# Side-chain swaps in a nanobody against a RelE/ParE family toxin

A tyrosine on one of the target's strands anchors the description of this site, with a helix bearing acidic and hydrophobic residues to one side and a loop bearing arginine and lysine to the other. The target is a type II toxin-antitoxin system RelE/ParE family toxin from an unclassified Flavobacterium, and the binder is a 124-residue nanobody.

Target sequence, possibly a single domain: MNYSLKILAVSKQDIKEIALWYGGKQSNLEKKFINAVKKEVSIIHKNPFLYQIRYDDVRIAFTATFPYSIHFTIYQTTIVIKAVYHTSRNSKIWVNQD

Starting nanobody: EVQLVESGGGLVQPGGSLRLSCAASGRISFFNQMGWYRQAPGKGRELVAGIIIGTGSTGYADSVKGRFTISRDNAKNTLYLQMNSLRPEDTAVYYCAFKRVSPIPDPSADILYWGQGTLVTVSS

This is the structural model for those sequences.
């Protein structure tokens, strides 16, 4: 089945913010991070059901080499990339925050 | 730069309803969490309801669960709080808040904007 892929604006902002943060560390890391995300998104696009649902209807994939989680859903024939976070950041909704 | 303006507050009898609105100007696509807080006289500001923009997940304080509903209209850059079955203890200044929870491992990169507040008084 051919799935369409959508990256939410908030997710694009997540990726941009991480990439700039790595660029500030070392100039080649920005591009390396973006490539790691593209590679993992390509895997999600080809095999979205490879990933189990972790919470609500959200599935989680992890980038290679970089410690980032990609949160996505599958709705009908569309894959939606909803967030990208460092694995040490808890993405709990703030109503459930301690 | 973002500005948040609440409206819809007022005086209402117990058991009544109000709908609060929070209009945002500027680029709101940056924010990934939105919520409503309230502050009663002499009390601290408390979270009432929140929504995560990416997942659409919502959460509510126990004191309002089942009576209040948070929602948003992305096309109008507006966050809503529908308040039903209002009680005197709901009397407070209600604030909307837009938050950017940063994806990098640095909590100081989080950004939080507040509105100026709208007063809700529940009294007979």
């Amino acid at each position: 089945m051919n799935y369409s892929l959508k990256i939410l604006a908030v997710s694009k902002q997540d990726i941009k913010e991480i990439a700039l943060w790595y660029g500030g560390k070392q100039s080649n890391l920005e591009k390396k991070f973006i490539n790691a995300v593209k590679k993992e998104v390509s895997i999600i696009h080809k095999n979205p059901f490879l990933y189990q649902i972790r919470y609500d209807d959200v599935r989680i994939a992890f980038t290679a080499t970089f410690p980032y989680s990609i949160h996505f859903t599958i709705y009908q024939t569309t894959i939606v990339i909803k967030a990208v976070y460092h694995t040490s950041r808890n993405s709990k909704i703030w109503v459930n925050q301690d | 730069e973002v500005q948040l303006v609440e409206s819809g507050g007022g005086l209402v009898q117990p058991g009544g309803s109000l709908r609060l609105s929070c209009a945002a100007s500027g680029r709101i696509s940056f924010f990934n969490q939105m919520g409503w807080y309230r502050q009663a006289p002499g009390k601290g500001r408390e979270l009432v309801a929140g929504i995560i923009i990416g997942t659409g997940s919502t959460g509510y304080a126990d004191s309002v669960k089942g009576r209040f509903t948070i929602s948003r209209d992305n096309a109008k850059n507006t966050l809503y709080l529908q308040m039903n079955s209002l009680r005197p203890e709901d009397t407070a200044v209600y604030y909307c808040a837009f938050k950017r929870v940063s994806p990098i491992p640095d909590p100081s990169a989080d950004i939080l904007y507040w509105g100026q507040g709208t007063l809700v008084t529940v009294s007979s």

All structures and binding effects here are computed, and none is measured. Numbering is sequential along each chain and follows no antibody scheme.

Initially, the binder's CDR3 loop lies against target Asp14, Glu17, Ile18, Trp21, Tyr85, His86 and Arg89. CDR1 reaches target Gln13, Tyr85 and Trp94, while CDR2 meets target Tyr55, Asp56, Lys92 and Ile93. Each mutant is made from the running best and compared with it.

## p.Gln33Asn

The p.Gln33Asn mutant is a better predicted binder and becomes the running best. In CDR1, glutamine packs against target Trp94, whereas asparagine, one methylene shorter, hydrogen-bonds to the backbone of target Lys92. The shorter reach probably places the amide well for that loop. Other contacts rearrange too: binder Arg27 gains target Val10 and Gln13, Phe30 moves to target Tyr55, and Asn32 and Ser57 lose hydrogen bonds.

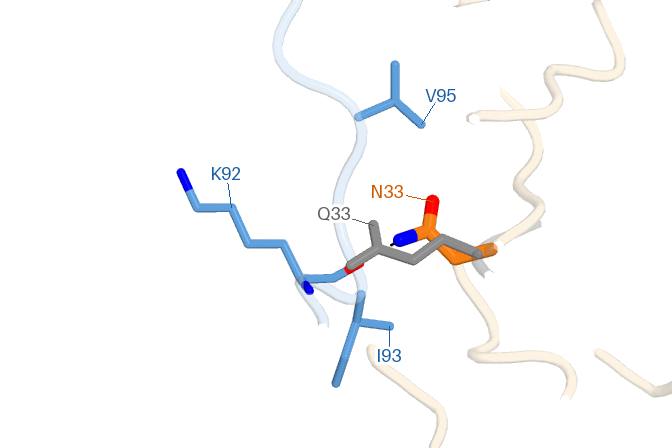
The p.Gln33Asn swap near target Lys92, Ile93 and Val95, with the old binder laid onto the new pose, the old side chain gray, the new one orange and target residues blue. These views use one predicted model apiece and draw its polar contacts as dashes; the text follows the consensus of the predictions, so the two can differ.

## p.Phe31Gly, p.Ser57Arg and p.Asp106Pro

Together, p.Phe31Gly, p.Ser57Arg and p.Asp106Pro are inferior by the score and are dropped. Binder Phe31 packs against target His71, Tyr85 and Ser91, but glycine only grazes Tyr85 and Ile93. Arg57 gains a salt bridge with target Asp56, and Pro106 gains packing on target His86 and Arg89. Losing the ring may outweigh these additions, although the three effects cannot be separated.

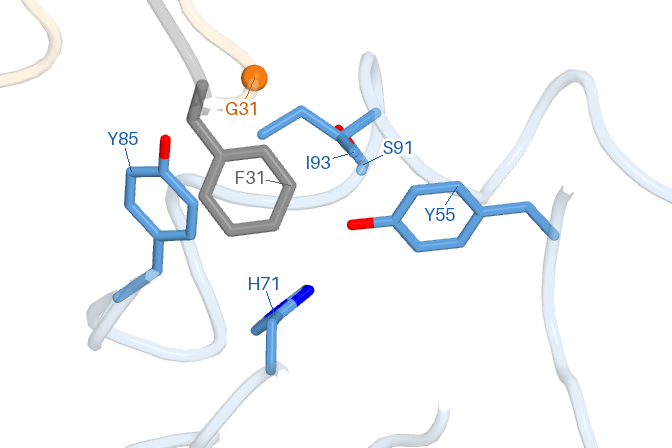
The p.Phe31Gly swap with target His71, Tyr85, Ser91 and Ile93.

## p.Ser57Glu

With p.Ser57Glu the score is essentially unchanged, so the running best stands. This CDR2 serine hardly reaches target Ile93. The longer glutamate packs against it but finds no partner for its charge, and binder Phe30 loses contact with target Val58.

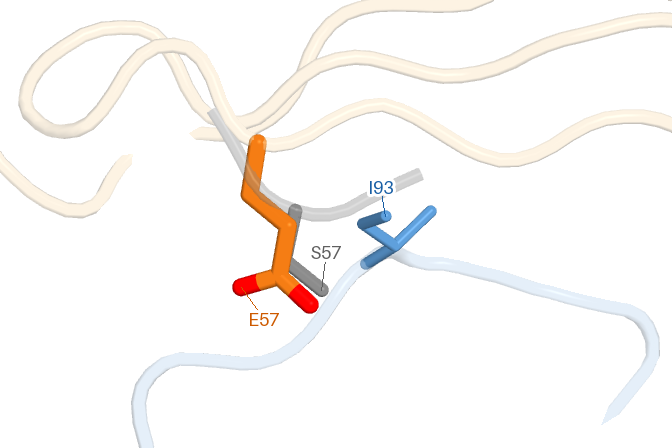
The p.Ser57Glu swap beside target Ile93.

## p.Gly59Met, p.Ser102Ile and p.Pro105Tyr

Combining p.Gly59Met, p.Ser102Ile and p.Pro105Tyr gives a far poorer predicted binder, which is discarded. No reliable pose emerges, so only the old contacts can be read. Binder Gly59 brushes target Ile93, Ser102 hydrogen-bonds to target Glu17 and through its backbone to Arg89, and Pro105 rests on target Trp21 and His86. Removing a hydroxyl and a rigid proline could disturb the fit of CDR3.

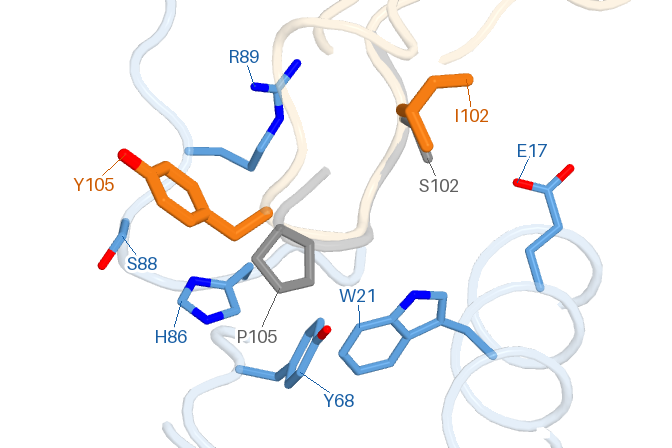
The p.Pro105Tyr and p.Ser102Ile swaps with target Glu17, Trp21, His86 and Arg89.

## p.Phe31Val, p.Ile51Leu and p.Ser102Glu

The mutant carrying p.Phe31Val, p.Ile51Leu and p.Ser102Glu is far inferior by the score and is not kept. Its placement on the target is uncertain. Valine removes the ring from target His71 and Tyr85, and glutamate would put a negative charge where serine bonds to the acidic target Glu17. Either could be costly, whereas binder Ile51 has only a marginal contact with target Ile93 to lose.

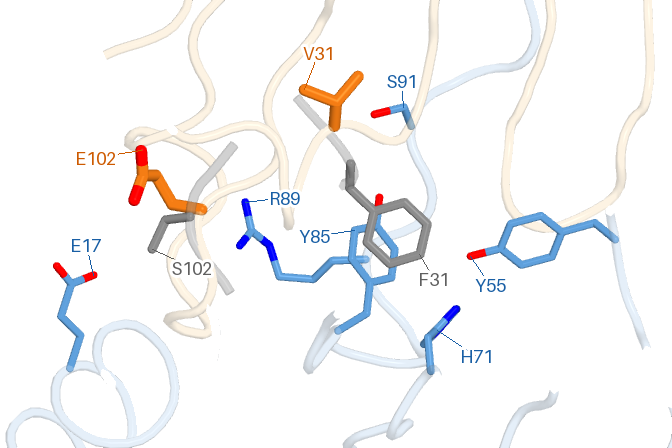
The p.Phe31Val and p.Ser102Glu swaps with target Glu17, His71, Tyr85 and Arg89.

## p.Ile52Thr

The p.Ile52Thr swap scores about level with the running best and is not adopted. In CDR2, isoleucine packs on target Ser91, Lys92 and Ile93, and the smaller, more polar threonine retains only Ser91. Binder Phe31 meanwhile gains target Asn90. The extra hydrophobic bulk at position 52 appears dispensable.

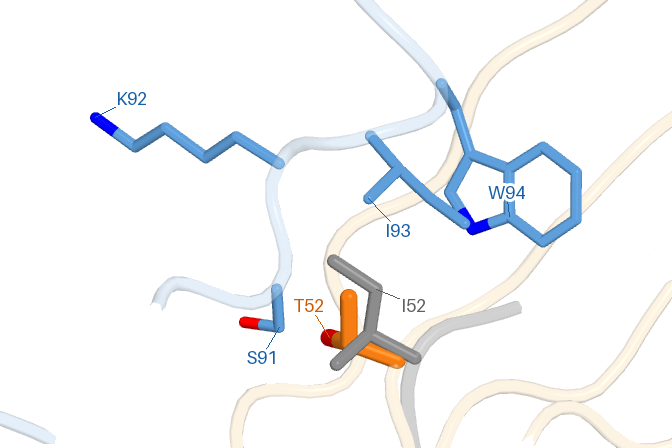
The p.Ile52Thr swap beside target Ser91, Lys92 and Ile93.

## p.Ile52Asn, p.Thr55Tyr and p.Lys99Phe

Introducing p.Ile52Asn, p.Thr55Tyr and p.Lys99Phe makes no appreciable difference to the score, and the running best stays. Binder Asn52 gives up most of the isoleucine's packing. At binder position 55, where threonine merely skims target Asp56, tyrosine packs on the target's Tyr55, Ser91 and Lys92, perhaps compensating. Neither residue at binder position 99 makes a steady contact.

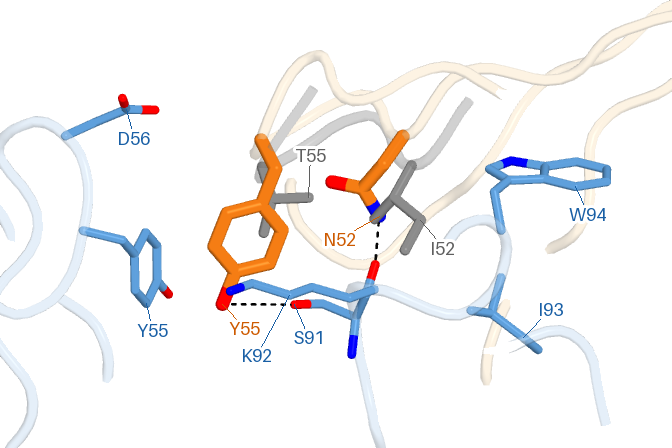
The p.Ile52Asn and p.Thr55Tyr swaps with target Tyr55, Asp56, Ser91 and Lys92.

## p.Ile28Val, p.Phe30Ala and p.Ser102Thr

A much poorer predicted binder results from p.Ile28Val, p.Phe30Ala and p.Ser102Thr, and the set is rejected. The pose cannot be assigned with confidence. Binder Ile28 only grazes target Val10, but alanine removes the ring that Phe30 lays on target Tyr55, Val58 and Lys82. Threonine keeps a hydroxyl at position 102 yet adds a methyl branch, which might crowd the loop near target Glu17. No single cause is established.

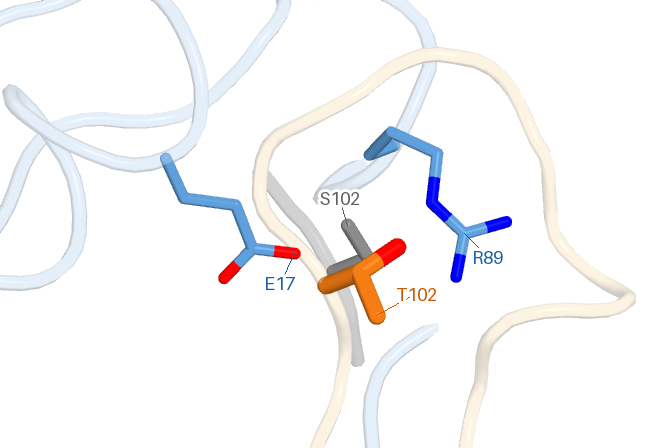
The p.Ser102Thr swap with target Glu17 and Arg89.

## p.Ser29Thr, p.Phe31Ser and p.Ile51Thr

The swaps p.Ser29Thr, p.Phe31Ser and p.Ile51Thr are together far inferior by the score and go no further. Binder position 29 remains peripheral, and Ser31 holds none of the phenylalanine's contacts with target His71, Tyr85 and Ser91. Binder Thr51 gains a backbone hydrogen bond to target Trp94, and Arg72 a salt bridge with target Asp56. These polar gains seem unable to replace the lost aromatic packing.

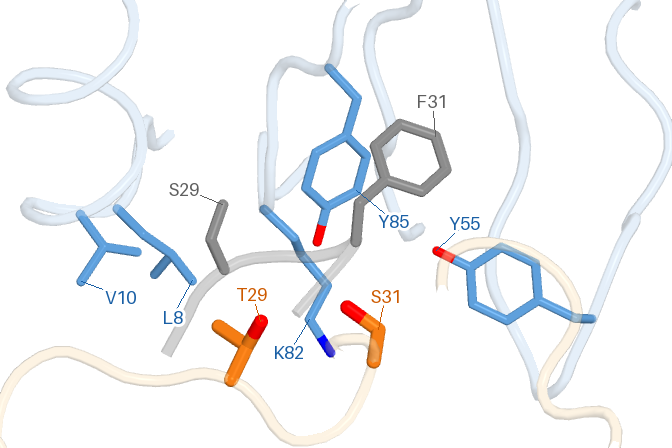
The p.Phe31Ser and p.Ser29Thr swaps near target Leu8, Val10, Lys82 and Tyr85, with the old binder laid onto the new pose.

## p.Phe30Asp

On its own, p.Phe30Asp makes a poorer predicted binder and is set aside. Phenylalanine covers target Tyr55, Val58 and Lys82, whereas aspartate scarcely meets target Gln13 and forms no salt bridge with Lys82. The pose shifts, and binder Arg27 and Phe31 lose contacts as well. This patch apparently prefers a nonpolar surface to a small charged group.

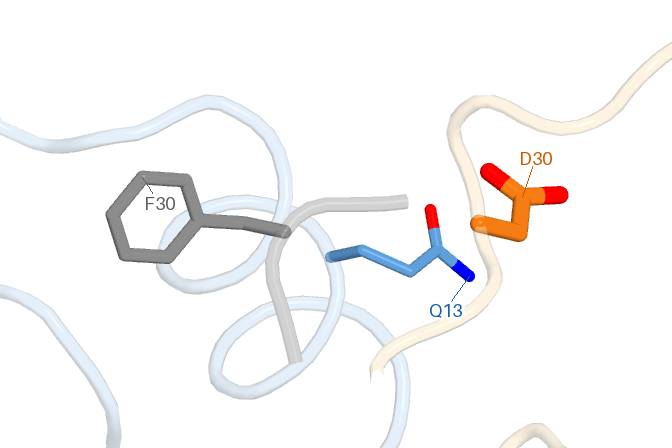
The p.Phe30Asp swap near target Gln13, with the old binder laid onto the new pose.

## p.Ile104Asn

By the score, p.Ile104Asn is inferior, and the isoleucine stays. It packs on Glu17, Ile18 and Trp21 of the target helix and makes a backbone hydrogen bond to target Arg89. Asparagine keeps only the Ile18 and Trp21 contacts. A small polar amide is probably a poor cover for these two hydrophobic side chains.

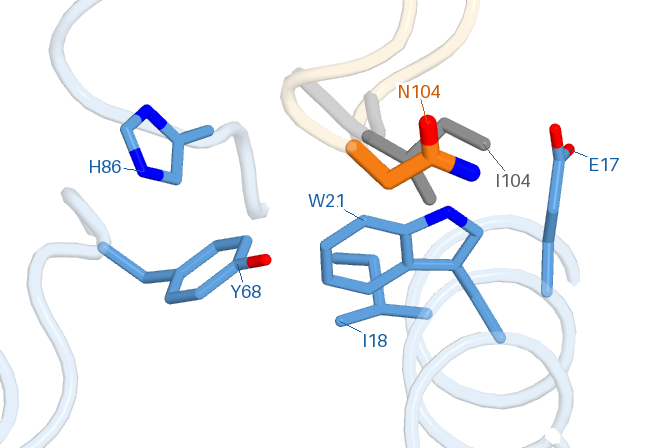
The p.Ile104Asn swap against target Glu17, Ile18 and Trp21.

## p.Asn32Asp, p.Ile52Thr and p.Ile104Tyr

The combination of p.Asn32Asp, p.Ile52Thr and p.Ile104Tyr is superior by the score and becomes the running best. Binder position 32 still only brushes target Tyr85, and Thr52 again keeps just target Ser91. Tyr104 loses the backbone bond to target Arg89 but covers Glu17, Ile18 and Trp21, where a broad ring is a plausible fit.

Elsewhere, binder Arg27 gains a salt bridge with target Glu17, while Ser29 and Arg100 gain hydrogen bonds to target Asp14 and Tyr85, respectively. Binder Ser102 loses its bond to target Glu17. Since p.Ile52Thr was neutral alone, the other swaps are likelier contributors, but neither is isolated.

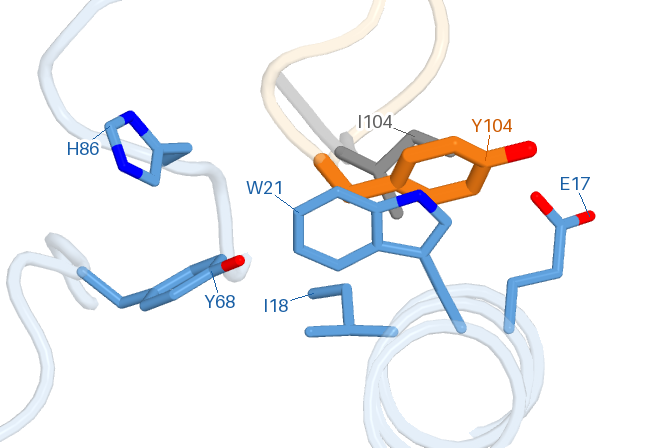
The p.Ile104Tyr swap against target Glu17, Ile18 and Trp21.

## p.Phe31Val

Tested singly, p.Phe31Val yields a far poorer predicted binder and is discarded. In the running best, the ring packs on target His71, Ala83, Tyr85 and Ser91; with valine, no dependable pose is found. Hydrophobicity alone is evidently insufficient, which suggests that the ring's reach and flat shape matter. The milder loss in the glycine-containing mutant may reflect its accompanying swaps.

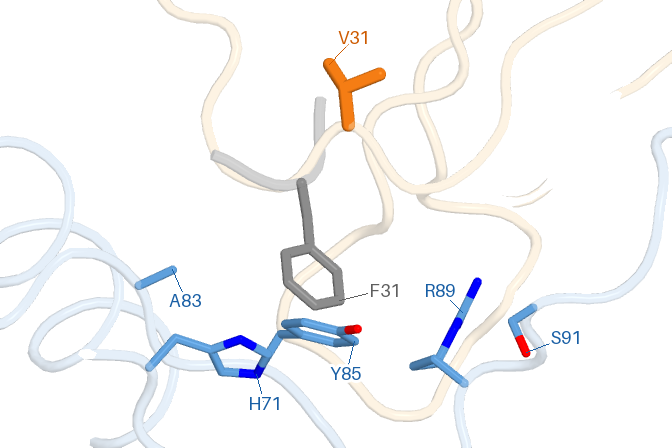
The p.Phe31Val swap with target His71, Ala83, Tyr85 and Ser91.

## p.Phe30Ile

The p.Phe30Ile mutant is a better predicted binder and takes over as the running best. Isoleucine keeps target Lys82 and Ala83 and trades Tyr55 for His71. A compact hydrophobe may sit more closely against the strands, consistent with the earlier cost of aspartate. Binder Arg27 regains target Val10 but loses its salt bridges to Asp14 and Glu17, so those charge pairs appear inessential.

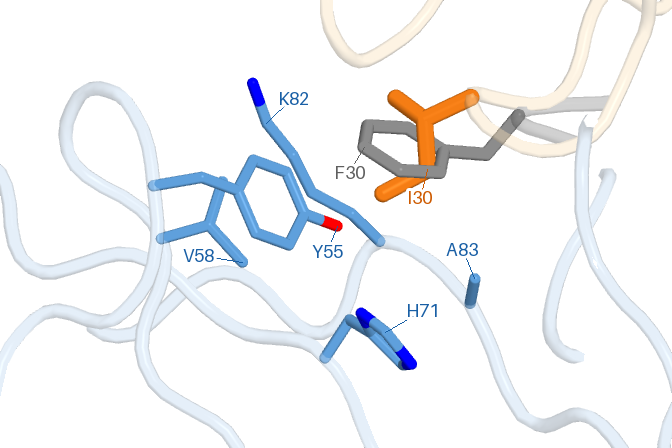
The p.Phe30Ile swap with target Tyr55, His71, Lys82 and Ala83.

## p.Arg27Met, p.Ser57Glu and p.Lys99Leu

With p.Arg27Met, p.Ser57Glu and p.Lys99Leu, the design is superior by the score, and all three enter the running best. Binder Met27 exchanges arginine's hydrogen bond to target Gln13 for packing across Ala9, Val10 and Gln13, a largely nonpolar stretch. Glu57 now packs on target Lys92 and Trp94 and forms a salt bridge with Lys92, a partner it lacked when tried alone. Leu99 meets target Ile93, whereas lysine lay on Trp94. Binder Asn33 also gains hydrogen bonds to the backbone of target Ser91 and Ile93. The credit cannot be divided.

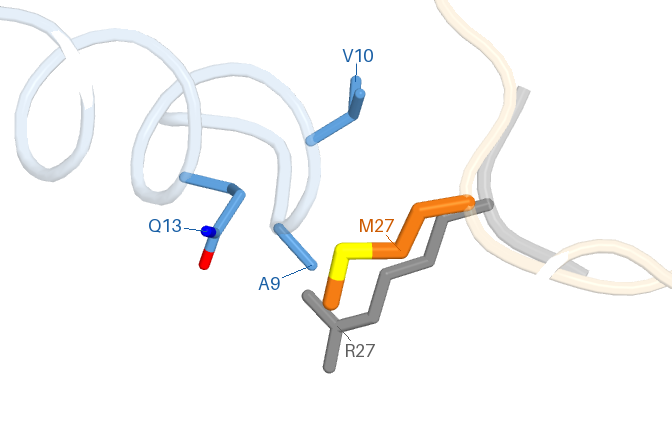
The p.Arg27Met swap against target Ala9, Val10 and Gln13.

## p.Ile51Phe, p.Glu57Ile and p.Val101Tyr

Far inferior by the score, the mutant with p.Ile51Phe, p.Glu57Ile and p.Val101Tyr is not retained. Binder Phe51 loses a faint contact with target Trp94, and Ile57 loses both the packing and the salt bridge to target Lys92. Tyr101 preserves the backbone bond to target Tyr85 but not valine's packing on Tyr85, Arg89 and Ser91. Binder Asn33 and Leu47 also lose contacts with target Ile93 and Trp94, suggesting a general loosening along that loop.

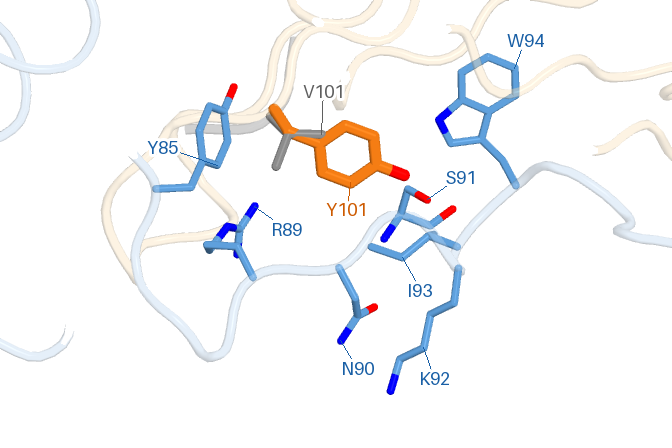
The p.Val101Tyr swap with target Tyr85, Arg89 and Ser91.

## p.Asp32Gln, p.Asp106Thr and p.Asp110Ser

Replacing three aspartates through p.Asp32Gln, p.Asp106Thr and p.Asp110Ser produces a much poorer predicted binder, leaving the running best in place. No trustworthy pose is obtained. Binder Asp32 and Asp106 only graze target Tyr85 and Trp21, respectively, but Asp110 forms a salt bridge with target Arg89. Losing that pair is the most evident explanation, although altered loop shape or net charge could contribute.

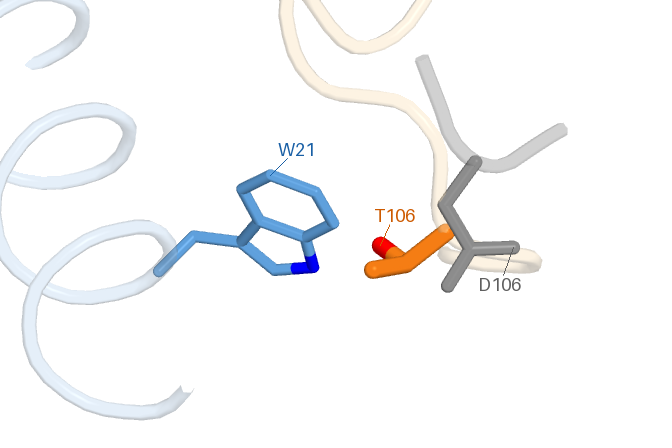
The p.Asp106Thr swap near target Trp21.

## The resulting design

The overall best carries p.Arg27Met, p.Phe30Ile, p.Asn32Asp, p.Gln33Asn, p.Ile52Thr, p.Ser57Glu, p.Lys99Leu and p.Ile104Tyr. It is a far better predicted binder than the starting nanobody, and its interface is modelled with confidence.

Final sequence: EVQLVESGGGLVQPGGSLRLSCAASGMISIFDNMGWYRQAPGKGRELVAGITIGTGETGYADSVKGRFTISRDNAKNTLYLQMNSLRPEDTAVYYCAFLRVSPYPDPSADILYWGQGTLVTVSS

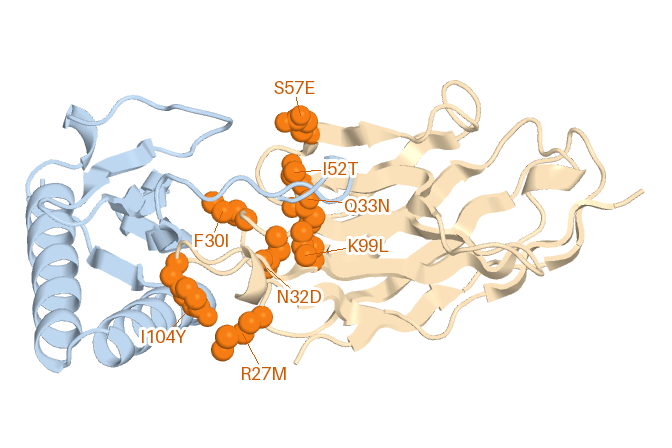
The whole final complex, with the target pale blue, the binder pale orange and side chains that differ from the start shown as orange spheres.

## What the target wants from a binder

The predictions favor hydrophobic packing on the target's strands and helix. On the strands, they favor phenylalanine at binder position 31, against target His71, Ala83 and Tyr85, with isoleucine beside it at 30. On the helix, they favor a substantial hydrophobic or aromatic residue at binder position 104, over target Ile18 and Trp21, and are compatible with methionine at 27.

Along the target's Ser91 to Trp94 loop, the predictions favor asparagine at binder position 33 for backbone hydrogen bonds. Glu57 and Leu99 suit this loop in the best design, though their benefit is seen only in combination. Binder position 52 tolerates a smaller, polar residue.

The modelled CDR3 core is best preserved: binder Arg100 paired with target Asp14 and Glu17, Asp110 paired with target Arg89, and Val101, Ser102, Pro103 and Pro105 providing backbone bonds and close packing. Every mutant altering Ser102 fares far worse, though always with other swaps present. The clearest things to avoid are losing the ring at binder position 31, placing aspartate at 30 and placing a small polar residue at 104. In these predictions, a new salt bridge elsewhere does not make up for losing that ring.